# Mutations in a minibinder against a Fur family regulator

The target is a Fur family ferric uptake transcriptional regulator from Nocardiopsaceae.

Target sequence: MANTPKYDDAVLRVLGRGSRFRSCREILRDLDRSNPSASGPPSLSTIYRTVHRMSQEGVLDTIQSPEGERLYRRCRTPVRHYHLFCRVCGEVEEVDQVAEITEVVEKIQGMSDFDQVDHTFELTGVCPRCLSTARG

Starting binder sequence: NNKVSLEDYSKKQQKIFRKLLKKLIKAIKKGDAKKILKIIMKLVKKGFSFDAITNEMDKIEKEFSSRQFYLFMEQFTEAEKMNQ

Backbone model:
Amino acid sequence: MANTPKYDDAVLRVLGRGSRFRSCREILRDLDRSNPSASGPPSLSTIYRTVHRMSQEGVLDTIQSPEGERLYRRCRTPVRHYHLFCRVCGEVEEVDQVAEITEVVEKIQGMSDFDQVDHTFELTGVCPRCLSTARG
Amino acid sequence: NNKVSLEDYSKKQQKIFRKLLKKLIKAIKKGDAKKILKIIMKLVKKGFSFDAITNEMDKIEKEFSSRQFYLFMEQFTEAEKMNQ
């Protein structure tokens, strides 16, 4: 194992149970503020490795922001769902899995010799708040 | 909390590391994932631990955008998997 679970509880505490996604730099900053350890705060690479592993284990949800930054949150549901970003303000809405998307992925796998095909799917748009501001 | 430091290596190895680090920084800023991975694997082949590599990169992480550092970490974790 490349990393110990030394920071798992601290990361979960910082993320809390809210809906907001946070970057590794935000997590690190909040860890540093809340209760710095005697050995000092962890490095950015340590936080990345920690949250990456926790995401693979299903403990954290992860999304990629429109700016290309990887963001994390405590996993709130075991069911696959997609994320809809507002490209104006960055608000994120969860969208339930659509069976047609799964069917397309399965069709593509059937056309390929690849096994264990999976996908990511992020949408961008304009949230109602930003849309009402834009229309005036 | 990594204890391995570049200063623990010989002066000859430190020179090799810094030369490859310059190339690594350049590849990260270009967004060249393939070259990033290649340079990381070369550092490992030259005897530098993964901890030594991340320790040096953490010292300069603010020179990179979040996207650039993320790209480096993606290739770094891929390199760790390949070395297992």

All structures and binding changes here are computed, not measured, and reflect how a predictive model rates each variant's interface.

(1) The first candidate carries F50I, in helix 3 of the binder, where phenylalanine only grazes target R49. Predicted binding is essentially unchanged, and the starting design remains the incumbent. Isoleucine has the same marginal contact with R49, which suggests that the aromatic ring adds little to the interface.

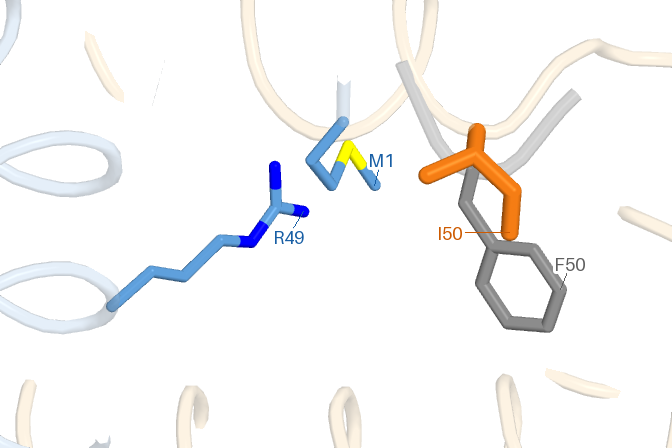
F50I beside target M1 and R49, with the old side chain in gray, the new one in orange and target residues in blue. These views use one predicted model apiece and draw its polar contacts as dashes; the discussion ignores those that don't recur across predictions.

(2) Y70Q replaces a tyrosine in binder helix 4 that rests against target Y48 and R70. The candidate outperforms the starting design in silico and becomes the incumbent. Glutamine gives up the packing against Y48, but still lies against target R70 and adds a hydrogen bond to its backbone. A flexible amide able to reach the main chain of this target strand is probably worth more than the ring it replaces.

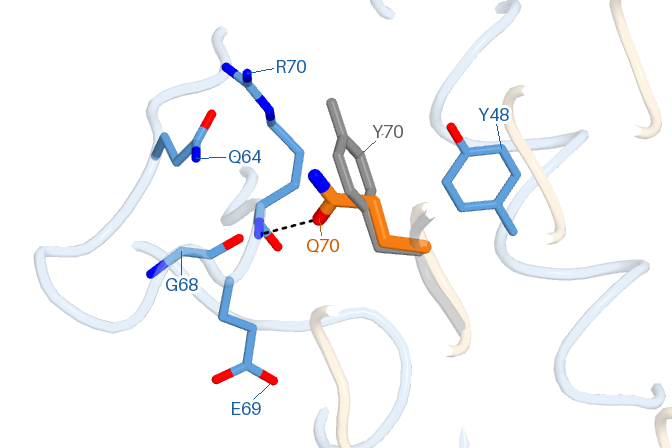
Y70Q with target Y48, Q64, G68, E69 and R70.

(3) Binder M73, also in helix 4, lies against S45 and Y48 on a target helix. The mutation M73L produces a large predicted loss and is not kept. Leucine touches the same two residues, so the contacts alone do not explain the result. Its branched side chain may fit this surface less well than the longer, more flexible methionine.

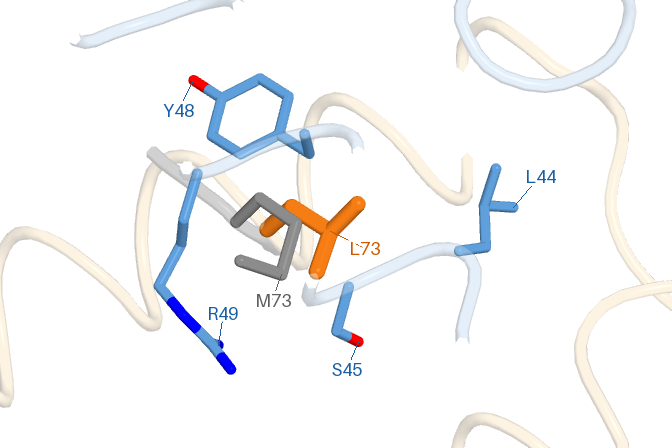
M73L with target L44, S45, Y48 and R49.

(4) K62D reverses the charge of a binder helix 3 residue that has only slight contact with target R25. The candidate ranks level with the incumbent, which stays in place. Although a carboxylate could in principle pair with arginine, the aspartate remains at the fringe of R25 and forms no salt bridge.

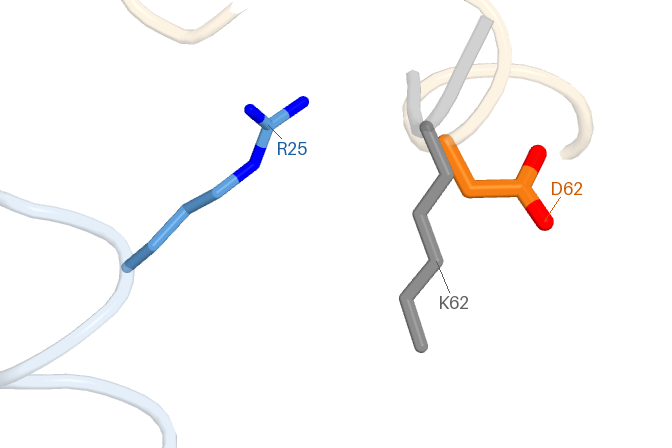
K62D near target R25.

(5) D58Q alters an aspartate in binder helix 3 that packs against target S43 and S45 and hydrogen bonds to both, including the backbone of S45. Predicted binding is sharply reduced, so D58 stays. The variant cannot be placed on the target with confidence, leaving its contacts unknown. A short, charged carboxylate is well suited to accepting bonds from serine hydroxyls and a backbone amide, and the longer, neutral glutamine probably cannot reproduce that arrangement.

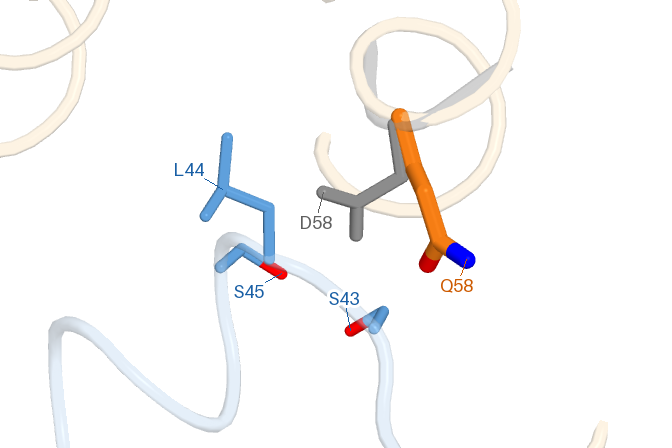
D58Q laid onto the incumbent's pose, with target S43, L44 and S45.

(6) M73E puts an acidic side chain in place of the binder methionine that sits against target S45 and Y48. This candidate ranks far worse and is set aside. Glutamate keeps both contacts and even adds a hydrogen bond to S45. That bond may not repay the cost of drawing a charged group out of water into a site that suits methionine.

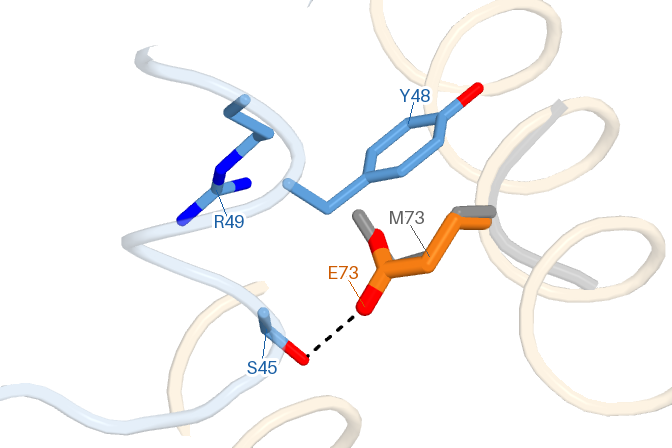
M73E with target S45, Y48 and R49.

(7) The incumbent's Q70 packs against target R70 and bonds to its backbone. With Q70I, the binder underperforms in silico, and glutamine is retained. Isoleucine contacts target Y48 instead, and its hydrocarbon side chain cannot form a hydrogen bond. Packing on that tyrosine again appears to be a poor exchange for the polar link to the target strand.

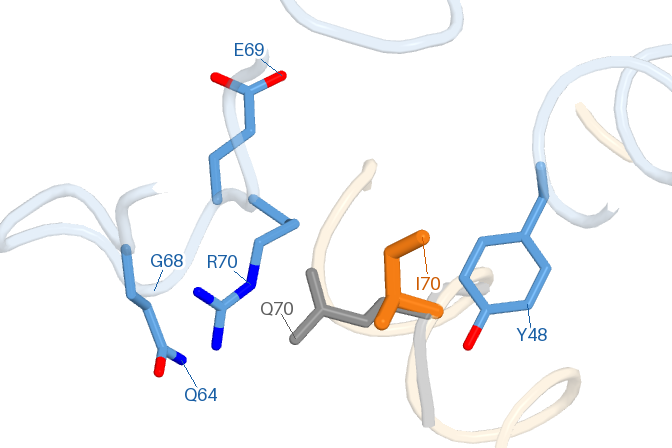
Q70I with target Y48, Q64, G68, E69 and R70.

(8) M73S substitutes a small polar residue for the binder methionine that meets target S45 and Y48. The result is a large predicted loss, and the incumbent stands. No reliable pose emerges, but serine is presumably too short to fill the space. Taken with leucine and glutamate, it suggests that this site needs methionine's combination of reach, flexibility and nonpolar character.

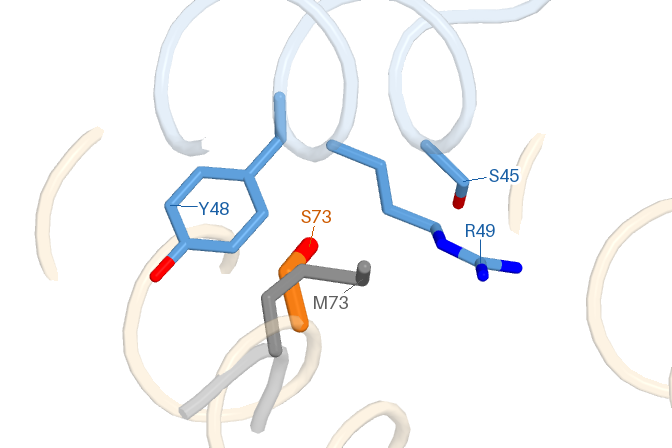
M73S with target S45, Y48 and R49.

(9) S65W falls in the loop between binder helices 3 and 4, where serine just brushes target R25. The candidate underperforms the incumbent by a wide margin in silico and is dropped. Its position on the target is too uncertain to assign contacts. The bulky indole may crowd R25 or distort the loop, disturbing the bonds that nearby binder residues E61, F64 and S66 make to that arginine.

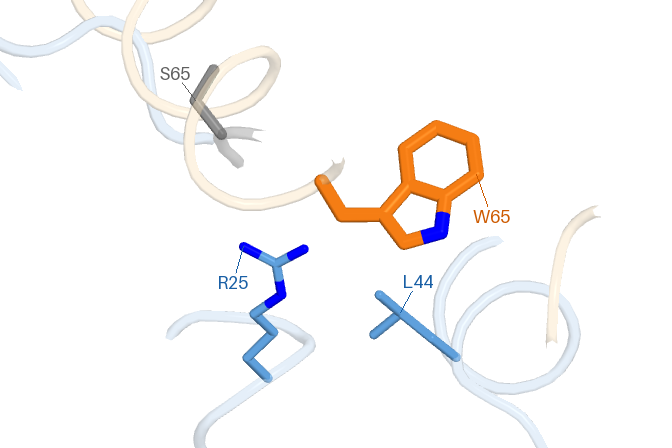
S65W superimposed on the incumbent's pose, with target R25 and L44.

(10) In the same binder loop, F64Q replaces a phenylalanine whose backbone hydrogen bonds to target R25. There is no clear predicted gain or loss, and F64 is kept. Glutamine preserves the bond, as is reasonable for an interaction made by the main chain and not the side chain.

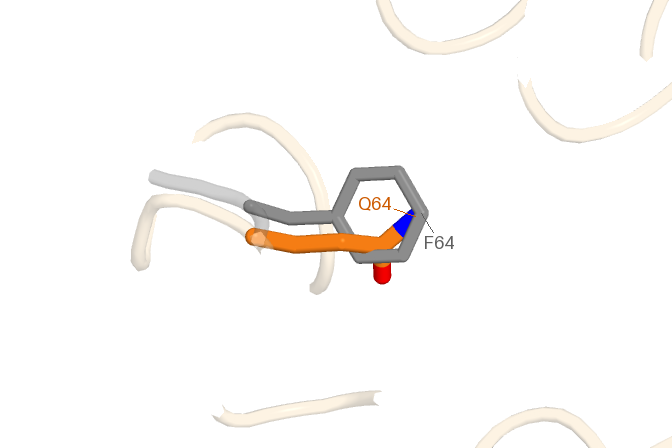
F64Q, with no target residue close enough to be drawn.

(11) Q70W places a large aromatic residue where the binder's glutamine touches target R70 and bonds to its main chain. Predicted binding is reduced, so Q70 carries forward. Tryptophan packs against target Y48 and R70 and hydrogen bonds to Y48, but lacks the bond to the R70 backbone. Tyrosine and isoleucine lack it too, which points to that particular bond as the likely source of glutamine's advantage.

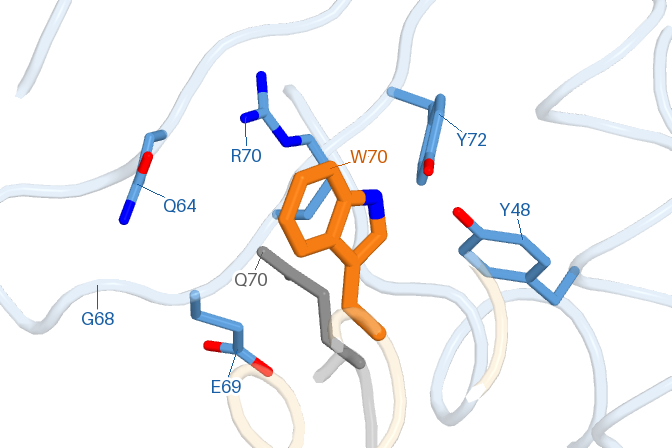
Q70W with target Y48, Q64, G68, E69, R70 and Y72.

(12) T54A shortens a threonine in binder helix 3 that rests on target S45. The candidate ranks better and takes over as the incumbent, now carrying Y70Q+T54A. Alanine makes only glancing contact with target S45 and R49, so no new interaction accounts for the gain. One possibility is that removing the branched side chain relieves crowding beside S45.

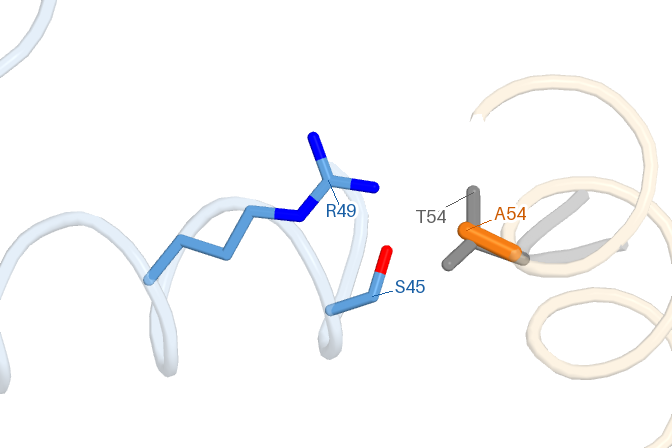
T54A with target S45 and R49.

(13) Binder T77, in helix 4, scarcely reaches target Y48, and T77F replaces it with an aromatic residue. Predicted binding is improved, making Y70Q+T54A+T77F the incumbent. The phenylalanine packs against Y48, R49 and H52 along the target helix, and binder F69 and Q70 also gain contact with Y48. The ring probably covers a surface that threonine leaves open and helps helix 4 settle around the target tyrosine.

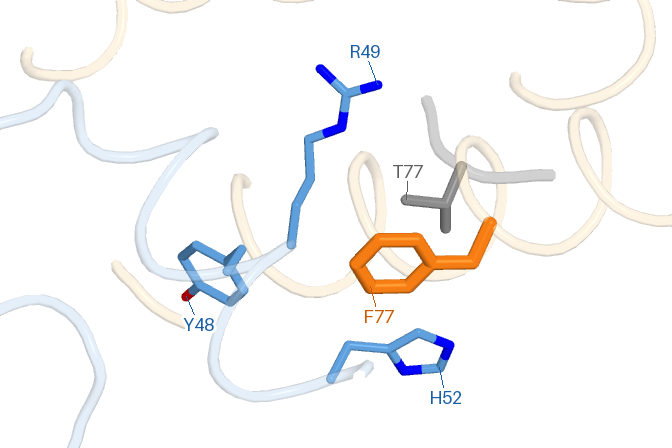
T77F with target Y48, R49 and H52.

(14) F76I changes the neighbouring binder phenylalanine, which leans on target R49. The candidate and the incumbent perform about equally in silico, and the mutation is not adopted. Isoleucine barely reaches R49, suggesting that close packing from this position contributes little.

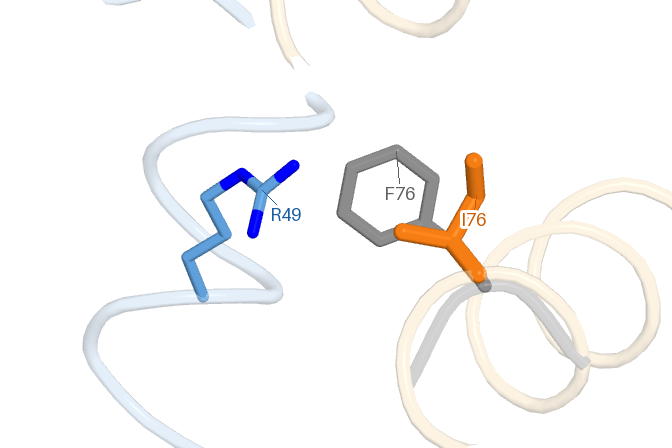
F76I beside target R49.

(15) F77D exchanges the binder ring that covers target Y48, R49 and H52 for a short acidic side chain. A large predicted loss follows, and F77 remains. Aspartate only skims these residues and forms no salt bridge with R49, while binder F69 and Q70 lose their packing against Y48. Despite the arginine's positive charge, this patch seems to favor broad nonpolar coverage over a small opposite charge.

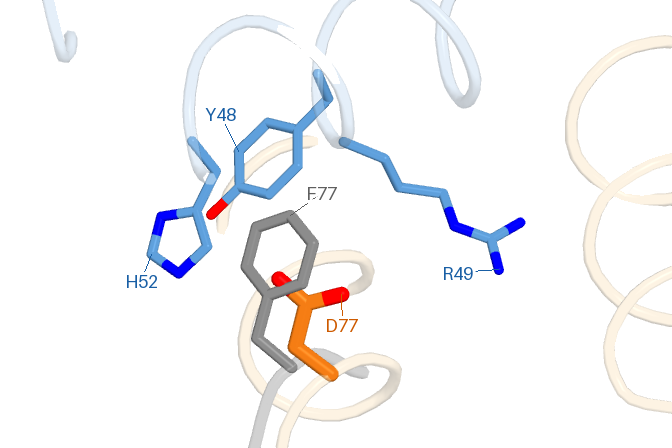
F77D with target Y48, R49 and H52.

(16) S66L lies at the start of binder helix 4, where serine hydrogen bonds to target R25 and E69 and packs against the latter. The candidate ranks worse, leaving the incumbent in place. Leucine touches both residues but bonds to neither. A small hydroxyl is probably a better partner for these two charged side chains than a hydrophobic group.

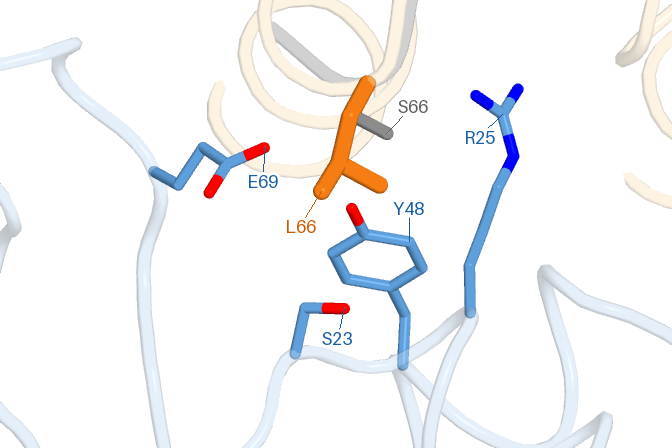
S66L with target S23, R25, Y48 and E69.

(17) F76W enlarges the binder ring that lies against target R49. Predicted binding is about the same, and the incumbent is retained. Tryptophan maintains the packing, while the salt bridge between binder E80 and target R49 disappears. The larger ring may offset that loss, or the bridge may contribute little; this candidate cannot distinguish the two.

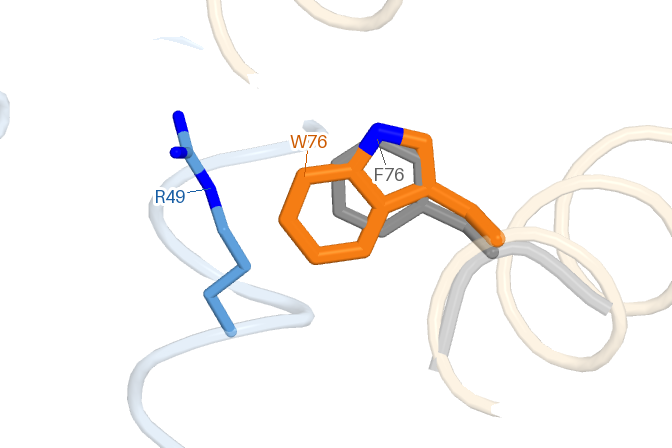
F76W beside target R49.

The best design overall is T54A+Y70Q+T77F, which ranks far better than the starting design and has a confidently predicted interface.

Final binder sequence: NNKVSLEDYSKKQQKIFRKLLKKLIKAIKKGDAKKILKIIMKLVKKGFSFDAIANEMDKIEKEFSSRQFQLFMEQFFEAEKMNQ

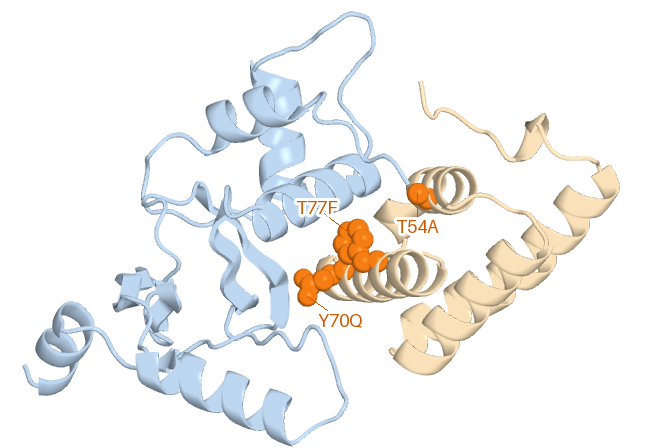
The final complex, with the target in pale blue, the binder in pale orange and the side chains that differ from the start as orange spheres.

Against this target, the predictions favor a binder that covers the helical face formed by target S45, Y48, R49 and H52 with well-fitted nonpolar side chains. Methionine is strongly preferred at binder position 73, where even leucine brings a large predicted loss. Phenylalanine is preferred at position 77 over the smaller, polar threonine and aspartate. At position 54, beside target S45, alanine ranks above threonine despite making less contact.

Around this core, the predictions favor precisely placed polar groups: aspartate at binder position 58 for target S43 and S45, serine at 66 for target R25 and E69, and glutamine at 70, which in the final model bonds to the backbones of target G68 and R70. That model also has salt bridges from binder D51 and E80 to target R49 and from binder E61 to target R25. Binder F69 packs against target L44, S45 and Y48, and binder R67 bonds to the backbone of target E67. These additional binder residues are not varied, so their individual importance is unknown.

Binder positions 50, 62, 64 and 76 tolerate the mutations tried without benefiting from them. The predictions argue against replacing M73 with a branched, charged or small residue, exchanging D58 for a longer neutral amide, trading the hydrogen bonds of S66 or Q70 for hydrophobic bulk, putting a short acid at position 77, or placing a large ring at loop position 65.